The target is a GntR family transcriptional regulator from Bacillota.

Target sequence: MIQLDFQSRVPIYQQLINSFTKLCVTGMLKPDDQLPSVRSLAVELGINPNTIQKAYQQLESQGTIYSVVGKGSFASAHAARAPELLKRAAEKLRLAAGEAAQIGLPKEEALDAVKSAYEEGIK

Starting minibinder sequence: GVEELQSPEFINALLFGDPEELKELARRAIRAARERGDPAAEEIRRALREFARALRAYRSGSGSFADAMLAFIRLERAIREFVRRLRQ

In silico complex, binder last:
């Protein structure tokens, strides 16, 4: 669900944004699901609540989550439309196929692998 | 064994946050901790039970995603702390 790398050059608040965006796009966090409170998440992750608050504010600005006064933060139905993450995934797939082709993997085997991966991922 | 806990498969499961893979890795970590007489075995086992319960509640509609996510973080932390000590 979420993991932070404290040795990464990526700021912690950006790692949080990336994690929640991925949870929304993959469907593990569904529309209208409630996110953990800033305080509870800060306690469990062992980080400053202001860092989580910054991440939640940016997620809301991006339309990934929405807030309800007095009730908390919730996954937006629009989060599954995060085109930058989809573009990056498509690029990774294209590069992997190119590498497979260079080493001689038959096209039909590559297509079968992609079909199989999508069938496992939908489950 | 402890070598399994240092494998790329174990590290990838922690990095990608798959609930079912994390539960399996927790079971392996519990076994390794018990073989060493490490009290982390009980800590990880408790965290695993809490996560499995929270995840079932969320999937059945009787619990929240937030509770399942917090339980996931506690389980991952318990496993990571045990693995960190193995590398020292």
């Amino acid at each position: 669900m979420i993991q932070l790398d404290f040795q990464s050059r990526v700021p912690i608040y950006q790692q949080l944004i990336n994690s929640f965006t991925k949870l929304c796009v993959t469907g593990m966090l569904k529309p209208d699901d409630q996110l953990p409170s800033v305080r509870s998440l800060a306690v469990e992750l062992g980080i400053n609540p202001n860092t989580i608050q910054k991440a939640y504010q940016q997620l809301e600005s991006q339309g990934t989550i929405y807030s309800v006064v007095g009730k908390g933060s919730f996954a937006s139905a629009h989060a599954a439309r995060a085109p930058e993450l989809l573009k990056r995934a498509a690029e990774k797939l294209r590069l992997a196929a190119g590498e497979a082709a260079q080493i001689g993997l038959p096209k039909e085997e590559a297509l079968d692998a992609v079909k199989s991966a999508y069938e496992e991922g939908i489950k | 064994g402890v070598e399994e806990l240092q494998s790329p498969e174990f590290i990838n499961a922690l990095l990608f946050g798959d609930p079912e893979e994390l539960k399996e890795l927790a079971r392996r970590a519990i076994r390794a901790a018990r073989e060493r007489g490490d009290p982390a075995a009980e800590e990880i086992r408790r965290a695993l039970r809490e996560f499995a319960r929270a995840l079932r509640a969320y999937r059945s509609g009787s619990g929240s995603f937030a509770d399942a996510m917090l339980a996931f973080i506690r389980l991952e932390r318990a496993i990571r702390e045990f693995v960190r000590r193995l590398r020292q």

All structures and binding effects described here are computed predictions, and none has been checked by experiment.

The first variant, Met69→Glu in the binder's fifth helix, is predicted to be strongly harmful. In the starting design, Met69 lies against target Ile2, Phe20 and Pro36, a nonpolar group well suited to its flexible, hydrophobic side chain. With glutamate, the binder cannot be placed reliably on the target. A likely reason is the cost of removing a carboxylate from water where these residues offer no compensating charge.

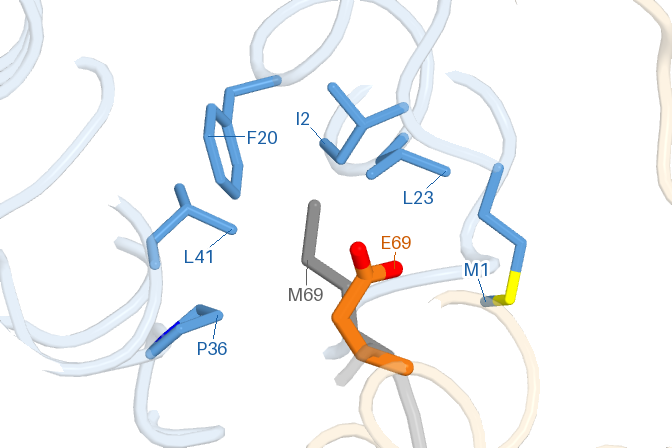
Met69→Glu, with the old side chain in gray, the new one in orange and target residues, including Ile2, Phe20 and Pro36, in blue. In every panel, a dashed line is a polar contact in that particular model; the text goes by what most predictions agree on, which may be fewer bonds.

Combining Leu15→Phe, Phe65→Asn and Ala66→Leu is predicted to be very harmful. Leu15, in the second helix, originally hydrogen-bonds through its backbone to target Gln3. In the fifth helix, Phe65 covers target Met1, Leu23, Met28, Leu29 and Asp33, while Ala66 touches Pro36. The variant has no dependable bound structure. Losing an aromatic ring from a mostly hydrophobic patch could contribute, as could added bulk next to it, but the three effects cannot be separated.

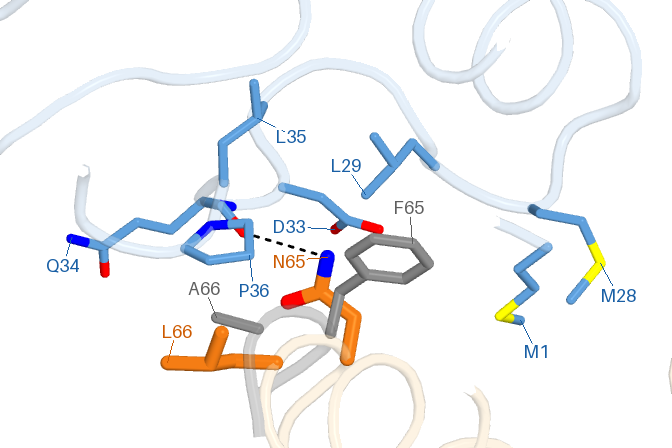
Phe65→Asn and Ala66→Leu, with target Met28, Leu29, Asp33 and Pro36.

Met69→Leu is predicted to be harmless, performing about as well as the starting design, which remains the running best. Leucine keeps the contacts with target Ile2, Phe20 and Pro36 and also reaches Met1, although binder Ile73 loses touch with Ile2. The site thus appears to need hydrophobic character more than methionine's particular shape or its sulfur.

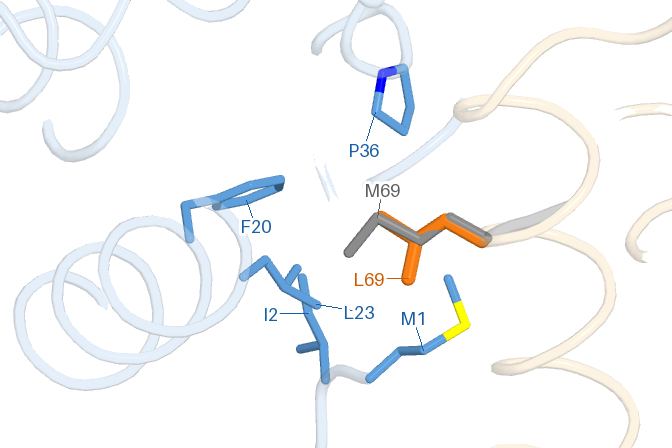
Met69→Leu, with target Met1, Ile2, Phe20 and Pro36.

For Arg77→Met, farther along the fifth helix, the predicted effect is harmful. Arginine forms a salt bridge with target Glu44 and a hydrogen bond to its backbone. Methionine makes neither and instead rests against target Leu45. The binder shifts, gaining contacts with target Lys22, Thr26 and Met28 but losing backbone hydrogen bonds to Met1 and Gln3, along with the contact between binder Met69 and target Ile2. This suggests that the arginine helps fix the position of the whole binder.

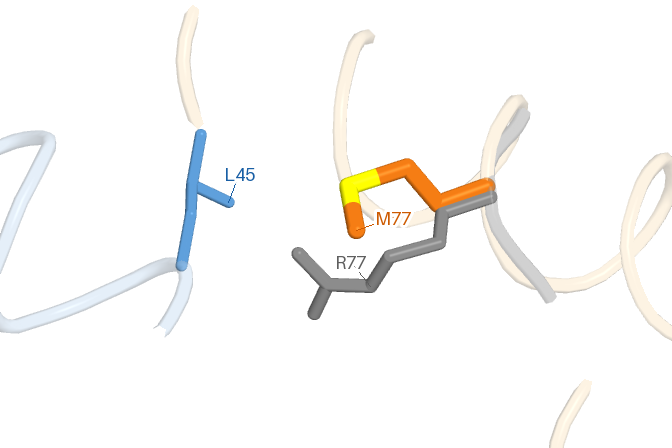
Arg77→Met beside target Leu45, with the old binder superimposed on the new pose.

Met69→Gln is predicted to be harmful. Glutamine touches target Met1, Ile2 and Pro36 and hydrogen-bonds to the Ile2 backbone, but the contact with Phe20 disappears. Binder Ile73 also separates from Ile2, though that was tolerated with leucine. The new hydrogen bond probably does not repay the cost of placing a polar amide in hydrophobic surroundings, even if the penalty is milder than for charged glutamate.

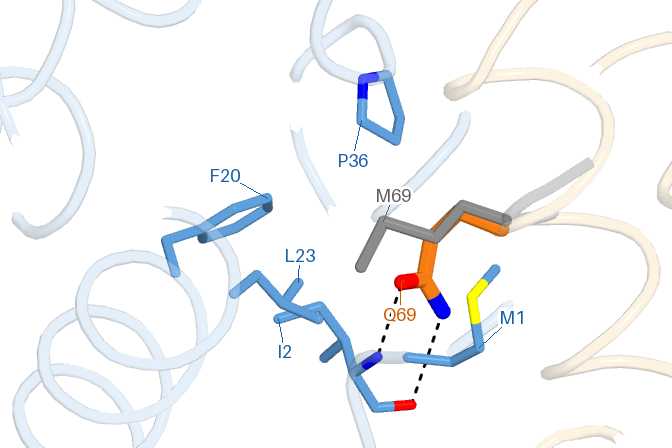
Met69→Gln, with target Met1, Ile2, Phe20 and Pro36.

Phe72→Tyr, also in the fifth helix, is predicted to be neutral and is not carried forward. Both aromatic rings lie against target Met1. The added hydroxyl finds no hydrogen-bonding partner on the target, so the interaction is essentially unchanged.

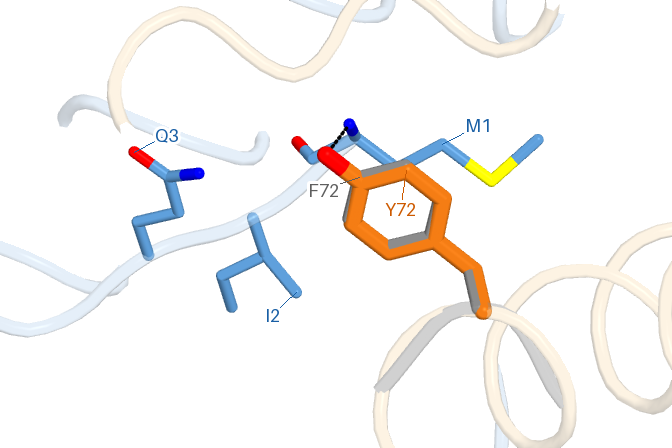
Phe72→Tyr, with target Met1, Ile2 and Gln3.

The prediction for Met69→Asp is severely harmful. No credible complex is obtained once aspartate replaces the side chain that meets target Ile2, Phe20 and Pro36. Aspartate carries the same charge as glutamate, with shorter reach and a lower preference for helices. The order at this position, with methionine and leucine ahead of glutamine and both acids far behind, is consistent with a site that favors nonpolar groups.

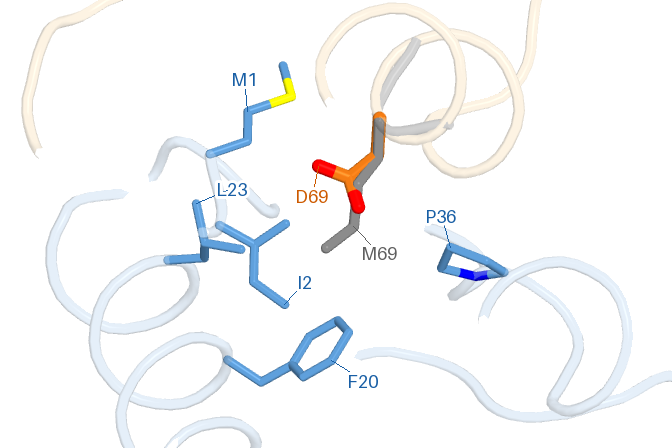
Met69→Asp, with the variant superimposed on the earlier design's pose near target Ile2, Phe20 and Pro36.

Together, Phe65→Val, Ala66→Leu and Arg74→His are predicted to be highly harmful, leaving the binding mode uncertain. All three lie in the fifth helix. Valine is hydrophobic but probably too small to span the surface that Phe65 covers around target Met28 and Leu29. Leucine adds bulk beside target Pro36, and histidine, shorter and usually uncharged, is a poor replacement in the salt bridge between Arg74 and target Glu44. Any of these could account for the loss.

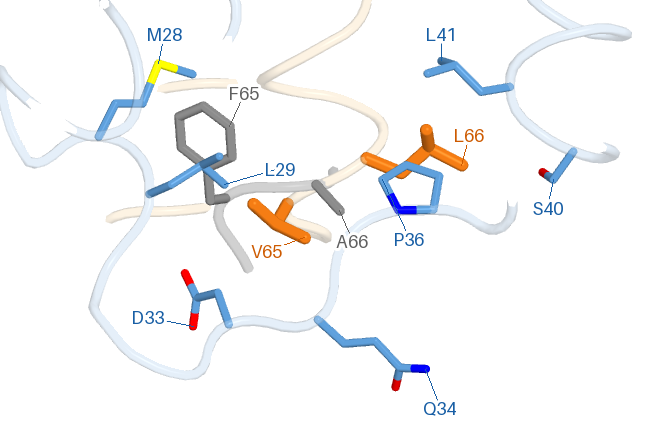
Phe65→Val and Ala66→Leu, with target Met28, Leu29, Asp33 and Pro36.

Phe72→Met is predicted to be harmless, with no clear gain. Methionine preserves the contact with target Met1. Elsewhere, binder Ala66 gains a backbone hydrogen bond to target Gln34 and a contact with Leu35, while binder Gly17 loses its hydrogen bond to Met1 and Ile73 its contact with Ile2. These changes may offset one another, and an aromatic ring seems dispensable at position 72.

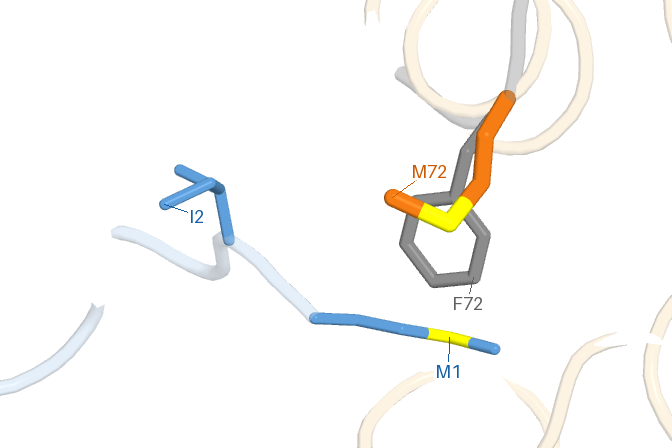
Phe72→Met, with target Met1 and Ile2.

In the fourth helix, Tyr58→Arg is predicted to be neutral, so the starting design is still the running best. Tyrosine rests against target Asp33 and hydrogen-bonds to it. Arginine forms a salt bridge with Asp33 and a hydrogen bond to the backbone of target Met28, but also brings its positive charge close to target Lys30. Repulsion from that lysine may cancel the benefit of the new ion pair.

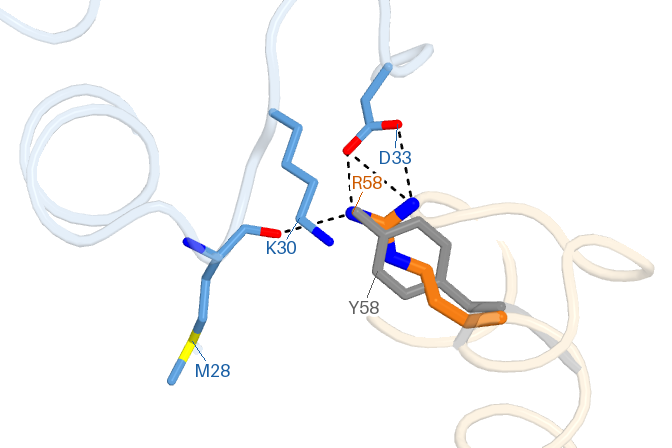
Tyr58→Arg, with target Met28, Lys30 and Asp33.

Phe16→Asn, in the second helix, is predicted to be helpful, and this variant becomes the running best. Neither residue contacts the target consistently, and neighboring Leu15 loses its backbone hydrogen bond to target Gln3. The contacts therefore do not explain the gain, which may arise from a change in the binder's own local structure.

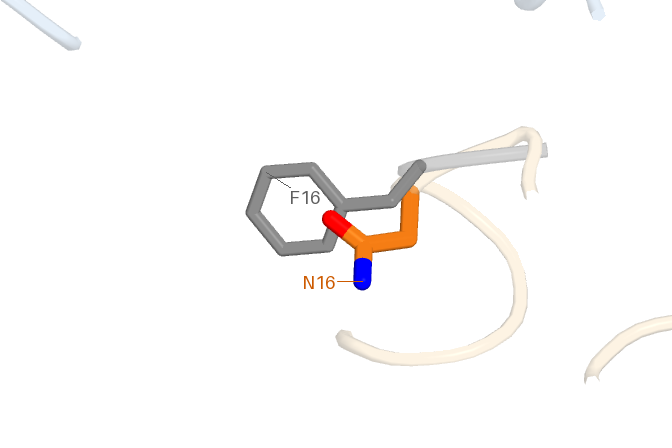
Phe16→Asn, with no target residue near enough to be shown.

Adding Phe65→Thr, Ala66→Phe and Leu70→Tyr to this design is predicted to be strongly harmful. In the running best, Phe65 meets target Leu29 and Asp33, Ala66 meets Pro36, and Leu70 fits against Pro36, Ser40, Leu41 and Glu44. The variant has no well-defined position on the target. It shrinks one side chain and enlarges two others on the same face of the fifth helix, plausibly spoiling the fit, although no single substitution can be blamed.

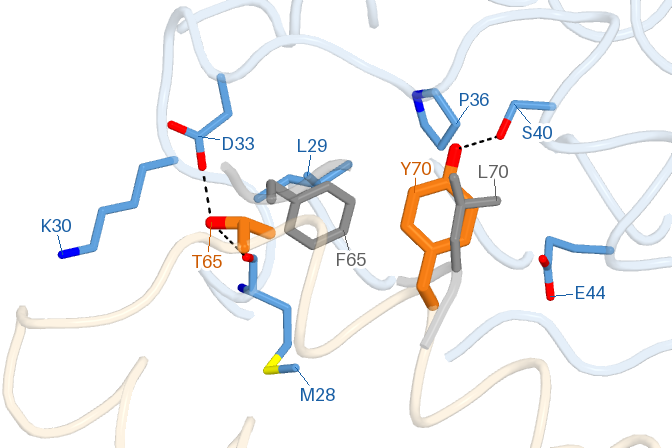
Leu70→Tyr and Phe65→Thr, with target Leu29, Asp33, Pro36, Ser40 and Glu44.

The combination of Gln6→Leu, Leu22→Met and Glu76→Asn is predicted to be helpful, and all three join Asn16 in the running best. Positions 6 and 22, in the first and third helices, make no persistent target contact before or after. In the fifth helix, Asn76 retains the hydrogen bond that Glu76 makes to target Gln3 and also lies snugly against that residue. Binder Leu15 gains a contact with target Asp5. A closer fit to the target's N-terminal segment is a possible explanation, but the credit belongs to the set as a whole.

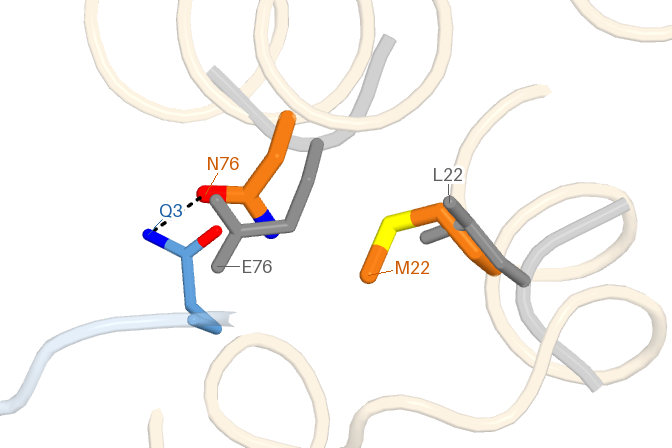
Glu76→Asn and Leu22→Met, with target Gln3.

Leu14→Phe, in the second helix, is predicted to be very harmful. Leucine only grazes target Gln3, whereas phenylalanine hydrogen-bonds to it through the backbone. That added interaction does not explain the loss. The larger ring may instead disturb how this helix sits within the binder.

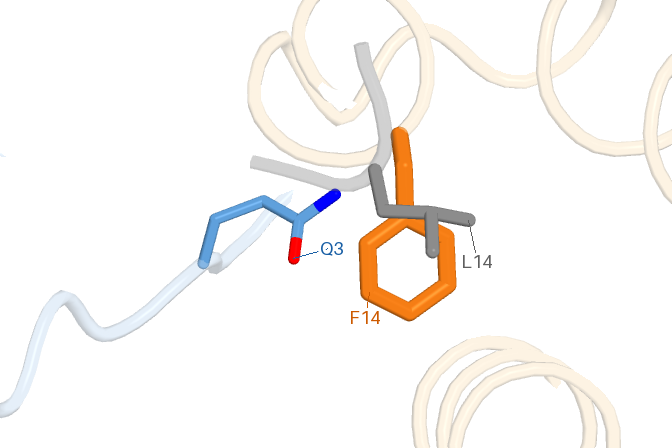
Leu14→Phe, with target Gln3.

Asp18→Gly, in the loop between the second and third helices, is predicted to be helpful and is carried into the running best. Position 18 has no lasting contact with the target in either form. However, adjacent Gly17 trades its backbone hydrogen bond to target Met1 for one to Gln3, and binder Arg80 gains a hydrogen bond to the backbone of target Leu4. Binder Phe65 loses contact with target Leu23, and Asn76 loses its hydrogen bond to Gln3. Glycine's conformational freedom may let the loop settle more favorably against the target's N-terminus.

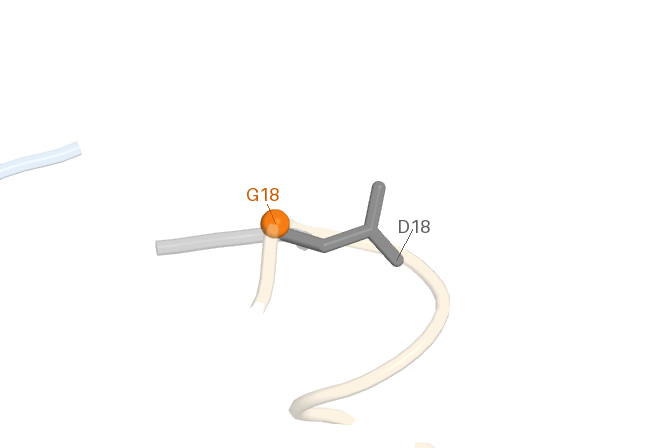
Asp18→Gly, with no target residue within drawing range.

On this new background, Leu14→Phe is predicted to be harmful, though less so than before. Both side chains make only marginal contact with target Gln3, and binder Ile73 loses its contact with target Ile2. Since that loss also occurs in neutral variants, it is an incomplete explanation. The two results together suggest an indirect cost of the bulkier residue.

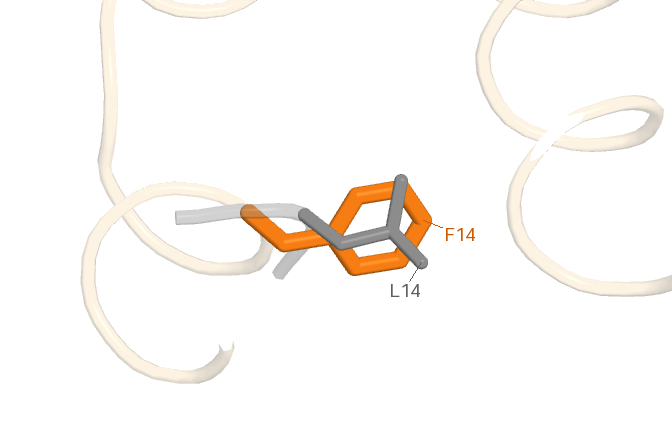
Leu14→Phe on the Gly18 background, with no target residue close enough to appear.

Ala66→Leu on its own is predicted to be severely harmful. Leucine still touches target Pro36, as alanine does, but binder Leu70, one helical turn away, loses its contacts with target Ser40, Leu41 and Glu44. The larger side chain probably acts as a wedge that holds the helix off the target. This may also contribute to the poor results of the earlier combinations that enlarge position 66.

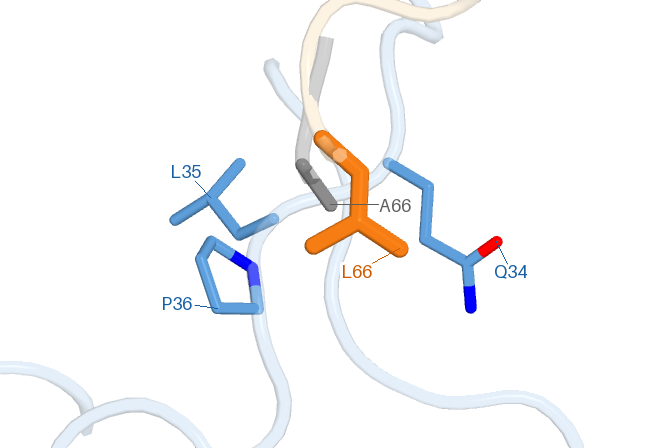
Ala66→Leu, with target Gln34, Leu35 and Pro36.

With Arg74→Pro, the predicted effect is harmful. Arginine lies along target Glu44 and forms a salt bridge with it, while proline scarcely reaches it. Binder Phe51 and Phe65 gain contacts with target Met1 and Leu23, respectively, but Met69 loses Met1 and Ile73 loses Ile2. Proline both removes the charge and lacks the backbone NH needed for helical hydrogen bonding, so distortion of the fifth helix may compound the loss of the salt bridge.

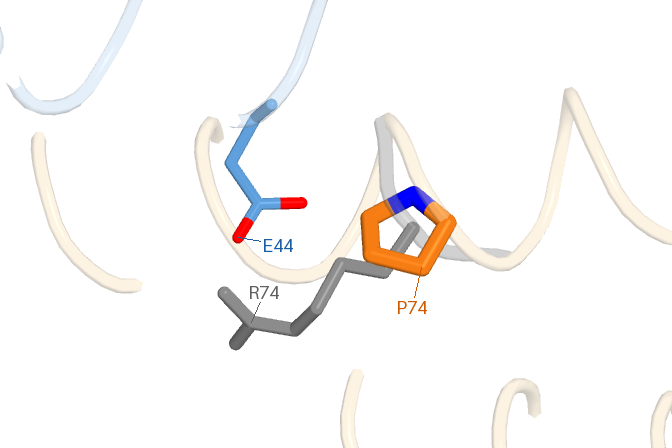
Arg74→Pro, with target Glu44.

The best design overall carries Gln6→Leu, Phe16→Asn, Asp18→Gly, Leu22→Met and Glu76→Asn. It is predicted to be a large improvement on the starting design, and its interface is modeled with confidence.

Final sequence: GVEELLSPEFINALLNGGPEEMKELARRAIRAARERGDPAAEEIRRALREFARALRAYRSGSGSFADAMLAFIRLNRAIREFVRRLRQ

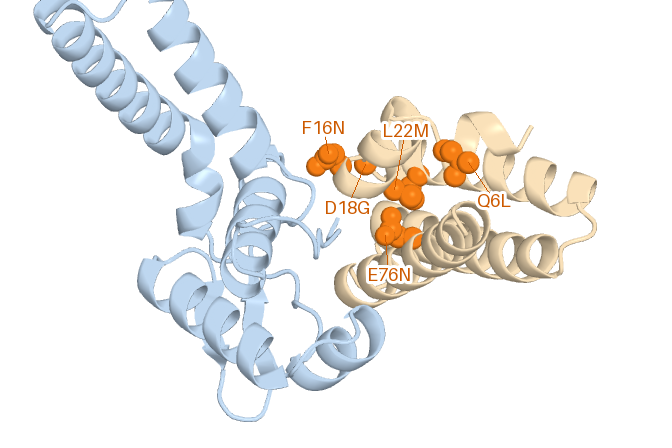
The whole final complex, with the target in pale blue, the binder in pale orange and side chains that differ from the start as orange spheres.

For this target, the predictions favor a binder helix with a closely fitted hydrophobic face. Position 69 needs a nonpolar side chain, such as methionine or leucine, against target Ile2, Phe20 and Pro36, and position 66 favors a small one beside Pro36. Phe65 covers target Met1, Met28, Leu29 and Asp33, and Leu70 covers Pro36, Ser40, Leu41 and Glu44, although both are altered only in combinations. Ile73, never substituted, adds contacts with target Ile2, Glu44 and Leu45. Arginines at binder positions 74 and 77 are favored as partners for target Glu44.

There is more latitude at binder position 72, where phenylalanine, tyrosine and methionine all suit target Met1, and at position 58, where tyrosine or arginine can engage target Asp33. The predicted gains come from variants that leave the hydrophobic face intact and mostly alter residues without direct target contact, including Asn16 and Gly18 on either side of Gly17, which hydrogen-bonds to the target's N-terminal segment. The predictions argue against polar and especially acidic residues at 69, added bulk at 66, phenylalanine at 14, proline at 74, and trading the salt bridge at 77 for a hydrophobic contact.